# Tuning a minibinder against a YkgJ family protein

The target, a YkgJ family cysteine cluster protein from Lentisphaerota: MKLIISDYNRKKITEILKIYREIRKASEVFEKENHVFCPEGCGFCCNSTEVDGTILGALPLAHFLLKISDNKTINSILEKLNDLDERSPCFFFRKDSDIDWKGRCSVYKYRLLVCRLFGFYRRKDKHGKYITGTCRILKNNYHSFDSKNCIAPGIADFSTRFTSIGSDSETKLIPINLAIKNAIEYLQFDMMKEALKRQ

The starting design, an 85-residue minibinder: SKAFDILFKTLKENKDKYFESDEEYKEDIKIIKEIKDVLVNNKDLSPEKYHELSRKFRKTNPKTRTLFFKTILEEGEKGAKKSSN

The predicted pose of the binder on its target:
Amino acid sequence: MKLIISDYNRKKITEILKIYREIRKASEVFEKENHVFCPEGCGFCCNSTEVDGTILGALPLAHFLLKISDNKTINSILEKLNDLDERSPCFFFRKDSDIDWKGRCSVYKYRLLVCRLFGFYRRKDKHGKYITGTCRILKNNYHSFDSKNCIAPGIADFSTRFTSIGSDSETKLIPINLAIKNAIEYLQFDMMKEALKRQ
Amino acid sequence: SKAFDILFKTLKENKDKYFESDEEYKEDIKIIKEIKDVLVNNKDLSPEKYHELSRKFRKTNPKTRTLFFKTILEEGEKGAKKSSN
Repeated sequence: MKLIISDYNRKKITEILKIYREIRKASEVFEKENHVFCPEGCGFCCNSTEVDGTILGALPLAHFLLKISDNKTINSILEKLNDLDERSPCFFFRKDSDIDWKGRCSVYKYRLLVCRLFGFYRRKDKHGKYITGTCRILKNNYHSFDSKNCIAPGIADFSTRFTSIGSDSETKLIPINLAIKNAIEYLQFDMMKEALKRQ
Repeated sequence: SKAFDILFKTLKENKDKYFESDEEYKEDIKIIKEIKDVLVNNKDLSPEKYHELSRKFRKTNPKTRTLFFKTILEEGEKGAKKSSN
């Protein structure tokens, strides 16, 4: 079936994707200016049980999944997400390897906000100062990198625009699998509401 | 409304095929009526409310869910693509 969502949600997804493109550009500037880059093929940053997301940030992924999948596939995805413990590794980012290879390629383009800021991110040190956090691999490769004098892109740079797009419930941080599940369910019912308008 | 009327009629006509008991049928109808009321009468629903409705919907018989999506989405799609009358 062809996916038809409301103009309201289409506009929200467009604005979210625009922010995601701005994050990519800011990250590219930071990487070039500081000569720090993630090694090819490193997926270690994405494997965590403690990743949170927002329903709002998951809407582009949910829309993509609904667009490419039939009803059987979507129901299967939702059942699997519902059966996971709340603090499970991300359903889509964890094992798109040798066995489930197609999911990873399809999902990478529509990663949530947190996934786009992982390699370099703004964090507080022990003394409350903001510094650029890096993963272990970048620390090992760039011993002389001065994290205190470089400001990586962070959620705070985009948070006012991001949160203004959605409601409080859509911008609340929740476990990432729950955010994705709720985003899919939200768009399914939005699609049904649009179908009723066309009757 | 029209699509929901078709859905309710189809469920009633196939009650004995789809459901193991009259109580299962009645519960599914109750859930679908609640979904209809919320979706038709309330334009600004939170994600939490949609999640609640989705949980209730998933308790229904699988044939009810399949027929719901087929009827509501296909009838809505037909109306969008073609002038009625």

The site was mostly helical, combining hydrophobic target residues such as F189, M192 and L196 with polar ones such as N75, N182 and E185. The binder met it mainly through its third and fourth helices. All structures and outcomes here were computed, not measured in an experiment. Each variant was compared with the parent sequence, meaning the best design up to that point.

1. The first swap was H51D, in binder helix 3, where the histidine hydrogen-bonded to target N182 and E185. Predicted binding was about the same, and the parent stayed. The aspartate sat near the like-charged target E170, but the binder shifted and its R65 formed a salt bridge with target E185. Gains may have offset losses.

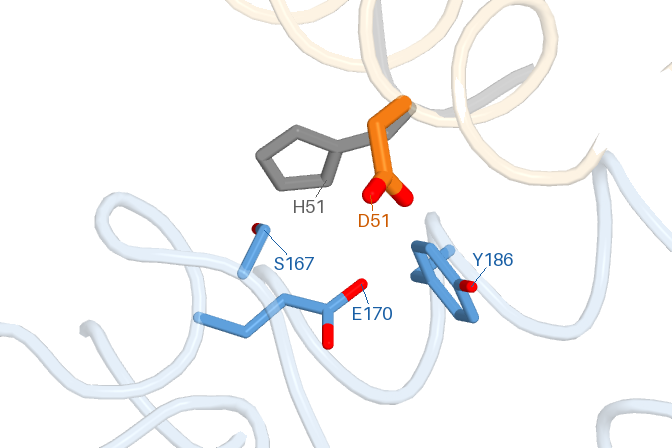
H51D near target S167, E170 and Y186, with the old binder laid onto the new pose and, as in all close-ups, the old side chain gray, the new one orange and target residues blue. Throughout, dashed lines are the polar contacts of just the one model drawn; the discussion ignores those that don't recur across predictions.

2. L53Y replaced a helix 3 leucine that rested against target F189. The modelled interaction hardly changed, so the swap was not kept. Tyrosine still met F189 in a shifted pose, suggesting there was room for a ring but little to gain from it.

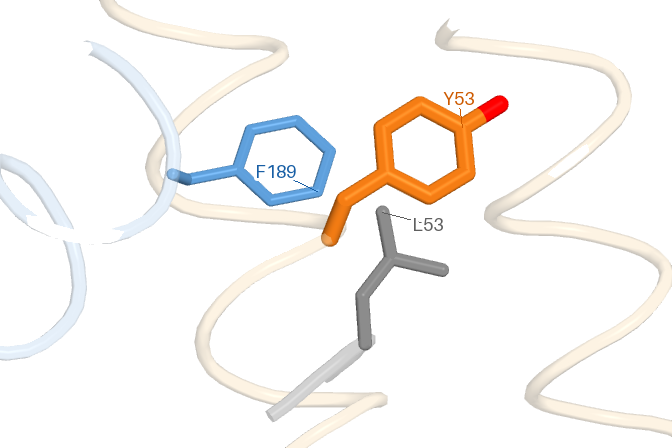
L53Y beside target F189.

3. In helix 4, F68K put lysine in place of a phenylalanine touching target M192. The swap was computed to be roughly neutral and was set aside. Lysine made no lasting target contact, but binder F57 picked up target F189, and binder F69 reached target Q188 and M191, perhaps compensating.

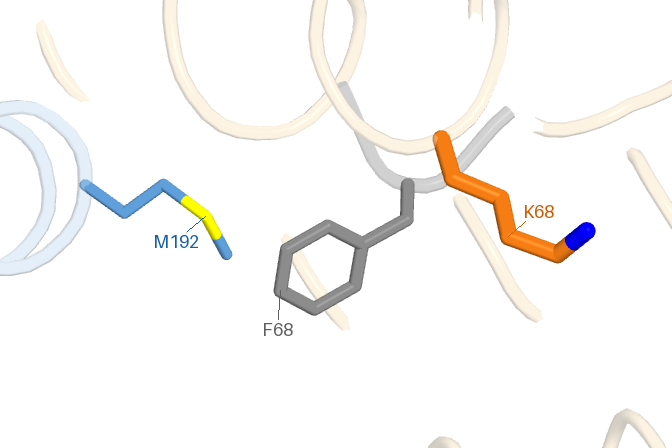
F68K with target M192.

4. E77W changed a helix 4 glutamate that had no regular partner on the target. This variant was predicted to bind more weakly and was dropped. It could not be placed reliably on the target, leaving the cause unclear.

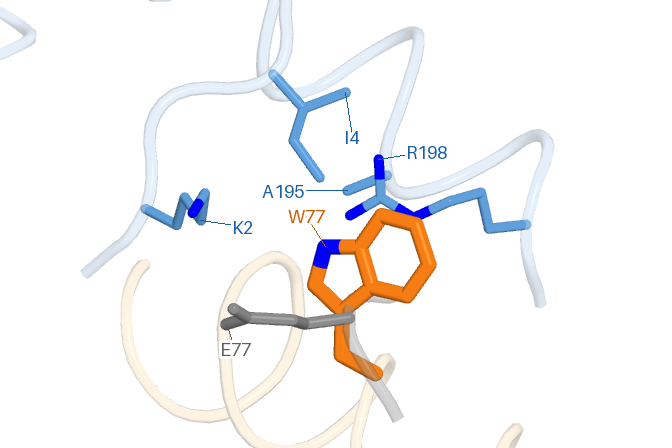
E77W near target K2, I4, A195 and R198, with the variant laid onto the earlier design's pose.

5. F4H and S54E came together. Binder F4, in helix 1, had touched target L196, while S54, in helix 3, lay against target E185 and F189. The modelled interaction got stronger, and this variant became the parent sequence. H4 had no consistent target contact, whereas E54 lay against target Y186 and F189. The binder shifted, bringing its F57 onto target Q188 and F189. Glutamate's longer side chain may have offered the aromatic rings more surface, but neither swap can be credited alone.

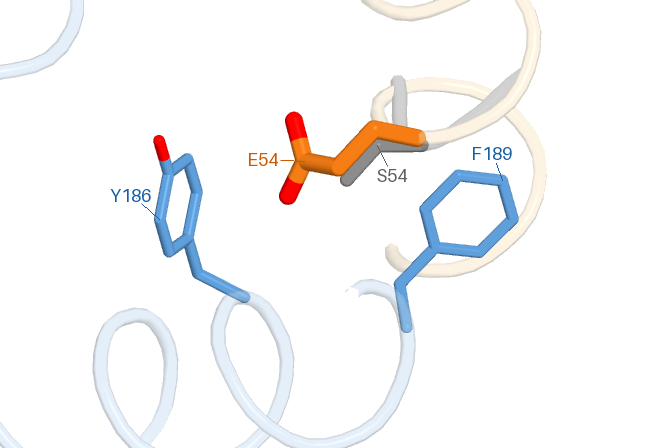
S54E beside target Y186 and F189, with the old binder laid onto the new pose.

6. H51F returned to binder position 51, whose histidine no longer made steady contact with the target. The swap was computed to be unfavorable and was discarded. No dependable pose emerged. Since aspartate had been tolerated in the earlier parent, this position may prefer a polar side chain.

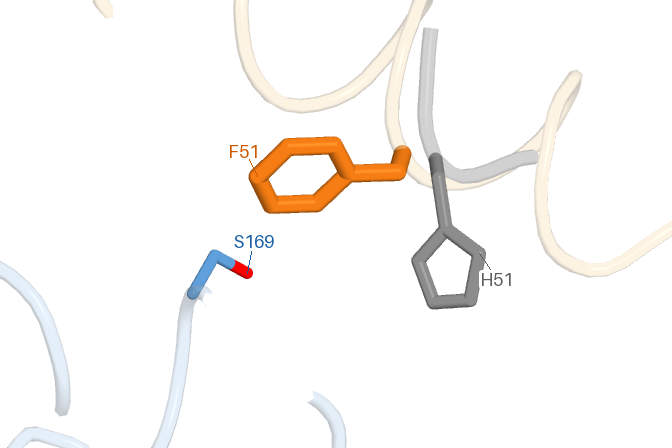
H51F near target S169.

7. P62K replaced a helix 4 proline that sat against target N82. Predicted binding weakened, and the proline stayed. The variant's placement was uncertain, though one possibility is that proline's rigid ring had helped set the local backbone shape.

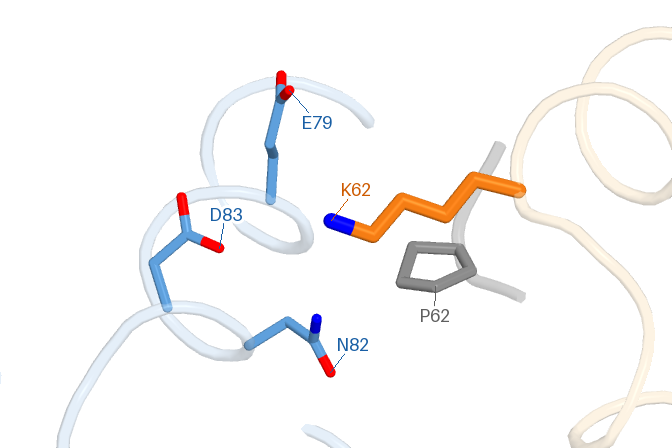
P62K near target E79, N82 and D83.

8. E75R reversed the charge of a helix 4 residue that had a hydrogen bond involving the backbone with target Q199. It was predicted to diminish binding and was not adopted. Arginine only grazed Q199, while binder F57 lost target Q188 and binder R65 no longer lay against target E185. Losing the hydrogen bond may have loosened the wider fit.

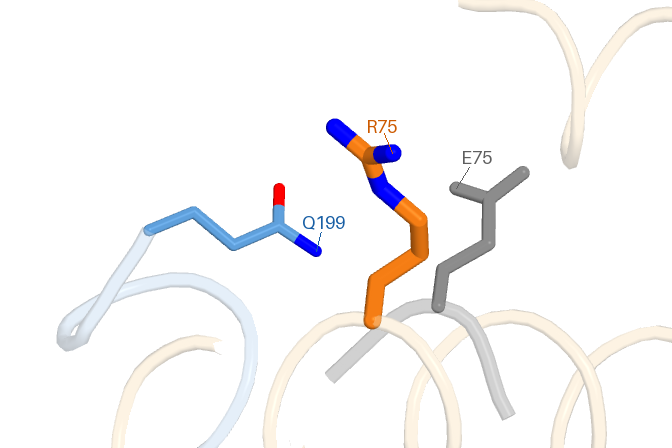
E75R beside target Q199.

9. F57S exchanged phenylalanine for serine in helix 3, where the ring lay among target E185, Q188, F189 and M192. The modelled interaction got weaker, so the parent was retained. No trustworthy pose was found, but a small polar serine probably could not fill the space the ring had occupied.

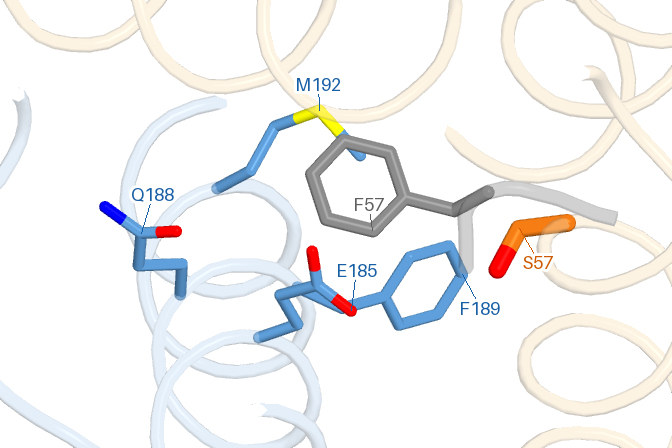
F57S with target E185, Q188, F189 and M192.

10. L53I swapped the binder leucine against target F189 for its isomer. The variant was predicted to bind more weakly and was left behind. Its position on the target was unresolved. Unlike leucine and the tyrosine tolerated earlier, isoleucine branches right next to the backbone, which may have suited this helical position less well.

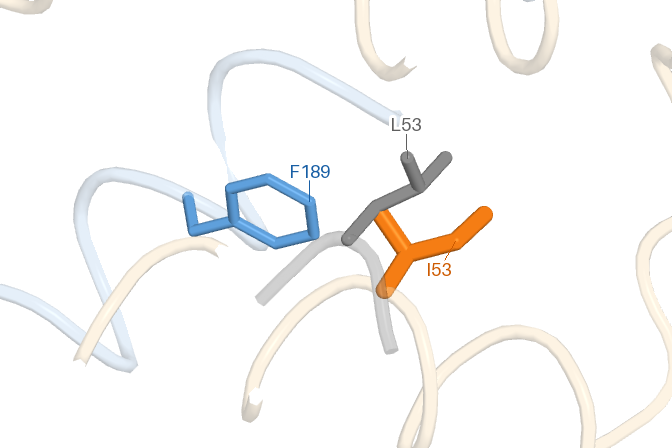
L53I beside target F189.

11. F68M offered methionine in place of the binder phenylalanine touching target M192. The swap was computed to be favorable and joined the parent sequence. Methionine kept the M192 contact, and binder L73 gained target L3 and M192. A flexible, uncharged chain may have let helix 4 settle better than a rigid ring did, while keeping the hydrophobic contact that lysine had given up.

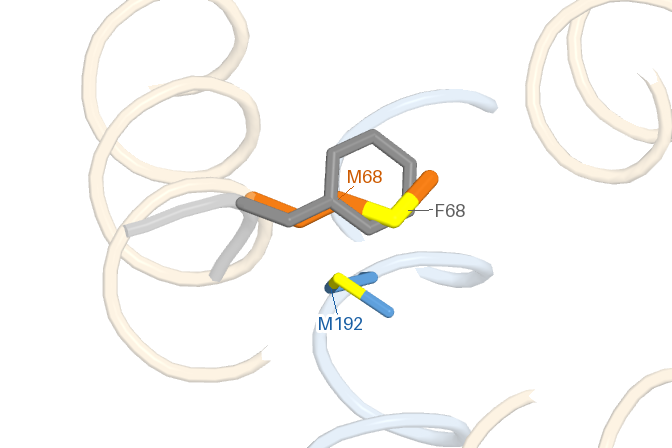
F68M beside target M192.

12. L67A shortened a helix 4 leucine with no persistent target contact. Binding was predicted to weaken, and the leucine was kept. Alanine did not engage the target either, yet binder V40 lost target L196 and binder L73 lost target M192. The leucine may have supported the interface indirectly, through the binder's own fold.

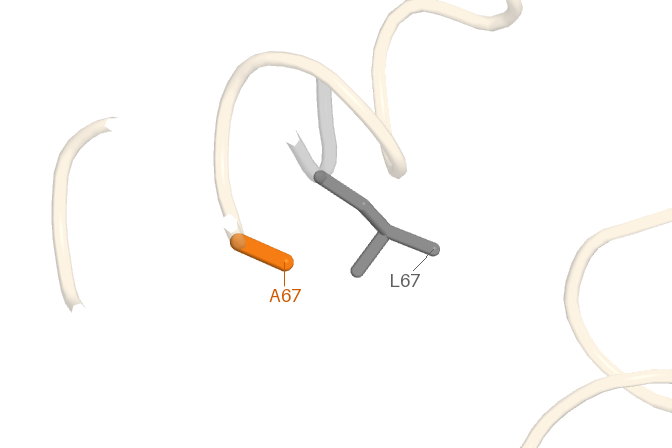
L67A, with no target residue close enough to be drawn.

13. F69Y added a hydroxyl to a helix 4 ring nestled against target Q188, M191 and M192. The modelled interaction got much weaker, and the swap was rejected. Tyrosine kept Q188 and M192 but lost M191, and binder V40, R65 and L73 also lost contacts. The hydroxyl probably fitted poorly in this close, largely hydrophobic spot.

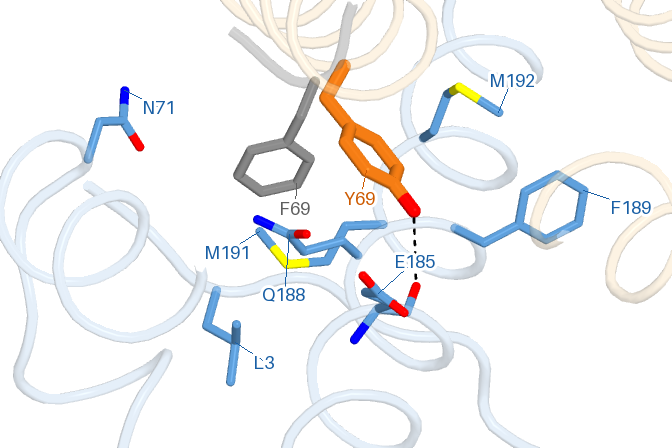
F69Y among target L3, N71, E185, Q188, F189, M191 and M192.

14. K70H replaced a helix 4 lysine that only brushed target N71. This variant was predicted to bind far more tightly and became the parent sequence. Histidine lay against N71 and hydrogen-bonded to target N75, while binder T66 gave up its own hydrogen bond to N75. Binder L73 gained target M191 and lost target L3. A compact ring that both packs and hydrogen-bonds likely suited these asparagines better than a long, mobile lysine.

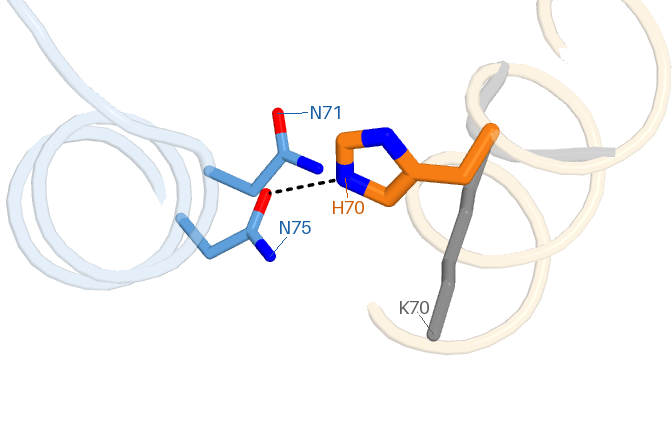
K70H beside target N71 and N75.

15. D28N removed the charge from a helix 2 aspartate that made no sustained contact with the target. It was predicted to diminish binding sharply, so the parent stood. Asparagine made no such contact either. Elsewhere some contacts formed, while binder F57 lost target E185 and Q188, and binder V40 lost target L196. The contacts do not explain why so small a change had this reach.

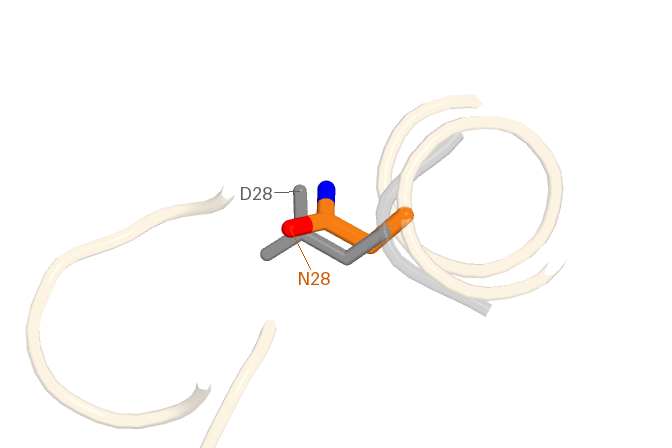
D28N, with no target residue near enough to be drawn.

16. L73K introduced a charge in helix 4, where leucine touched target M1, M191 and M192. The swap was computed to be strongly unfavorable and was not carried forward. Lysine kept M1 and hydrogen-bonded to the backbone of target L66 and S69, but left M191 and M192. The binder shifted, and its L39, V40 and F57 lost contacts. The new polar bonds apparently could not make up for the lost hydrophobic packing.

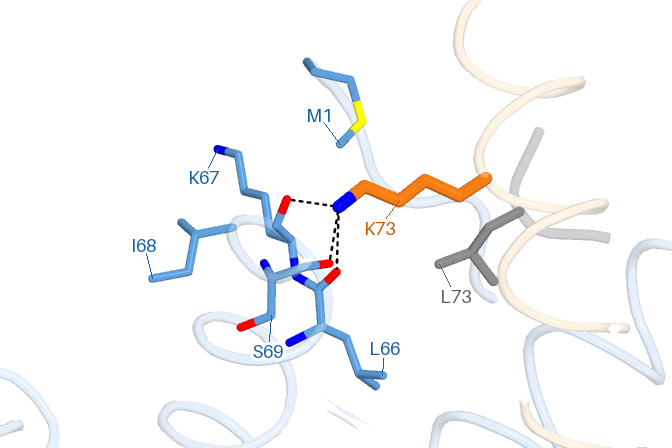
L73K with target M1, L66, K67, I68 and S69, the old binder laid onto the new pose.

17. T66H changed a helix 4 threonine resting against target N75. Predicted binding was essentially unchanged, and the parent remained. Histidine simply took over the same contact, which suggests some tolerance for size here.

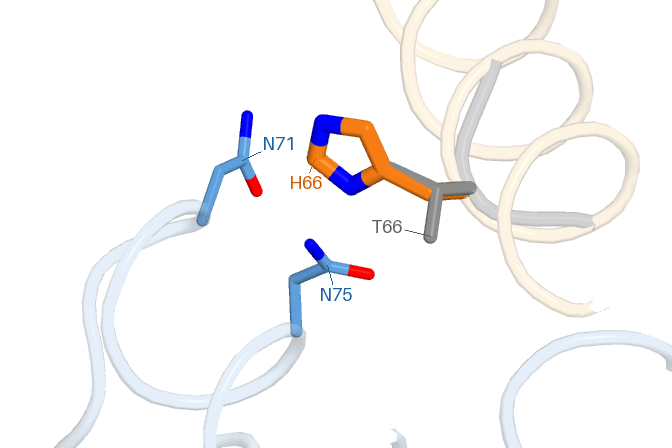
T66H near target N71 and N75.

The best design overall was variant 14, carrying F4H, S54E, F68M and K70H. It was predicted to bind far more tightly than the starting design, and its interface was modelled with confidence.

The final sequence: SKAHDILFKTLKENKDKYFESDEEYKEDIKIIKEIKDVLVNNKDLSPEKYHELERKFRKTNPKTRTLMFHTILEEGEKGAKKSSN

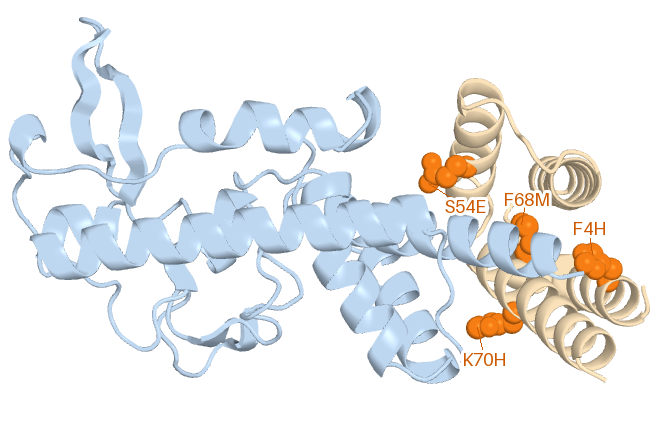
The whole final complex, with the target pale blue, the binder pale orange and side chains that differ from the start as orange spheres.

For this target, the predictions favor hydrophobic cover over its M1, F189, M191, M192 and L196. On the binder, that means a large ring at 57, phenylalanine at 69, leucine at 73 and flexible methionine at 68, with leucine or tyrosine at 53. Binder I35, L39, V40, Y50 and I72 completed this cover, though they were never varied.

Around that patch, the predictions favor histidine at binder position 70, facing target N71 and N75, along with proline at 62 and glutamate at 75. Binder E54 fitted against target Y186 and F189, but its benefit was never separated from that of F4H. The final model also had salt bridges from binder K63 to target E79 and from binder R65 to target E185.

The predictions argue against serine at binder position 57, a hydroxyl on the ring at 69, a charge at 73, isoleucine at 53, and bulky hydrophobic rings at 51 or 77. They also favor keeping binder D28 and L67, which mattered in the models even without steady contact with the target.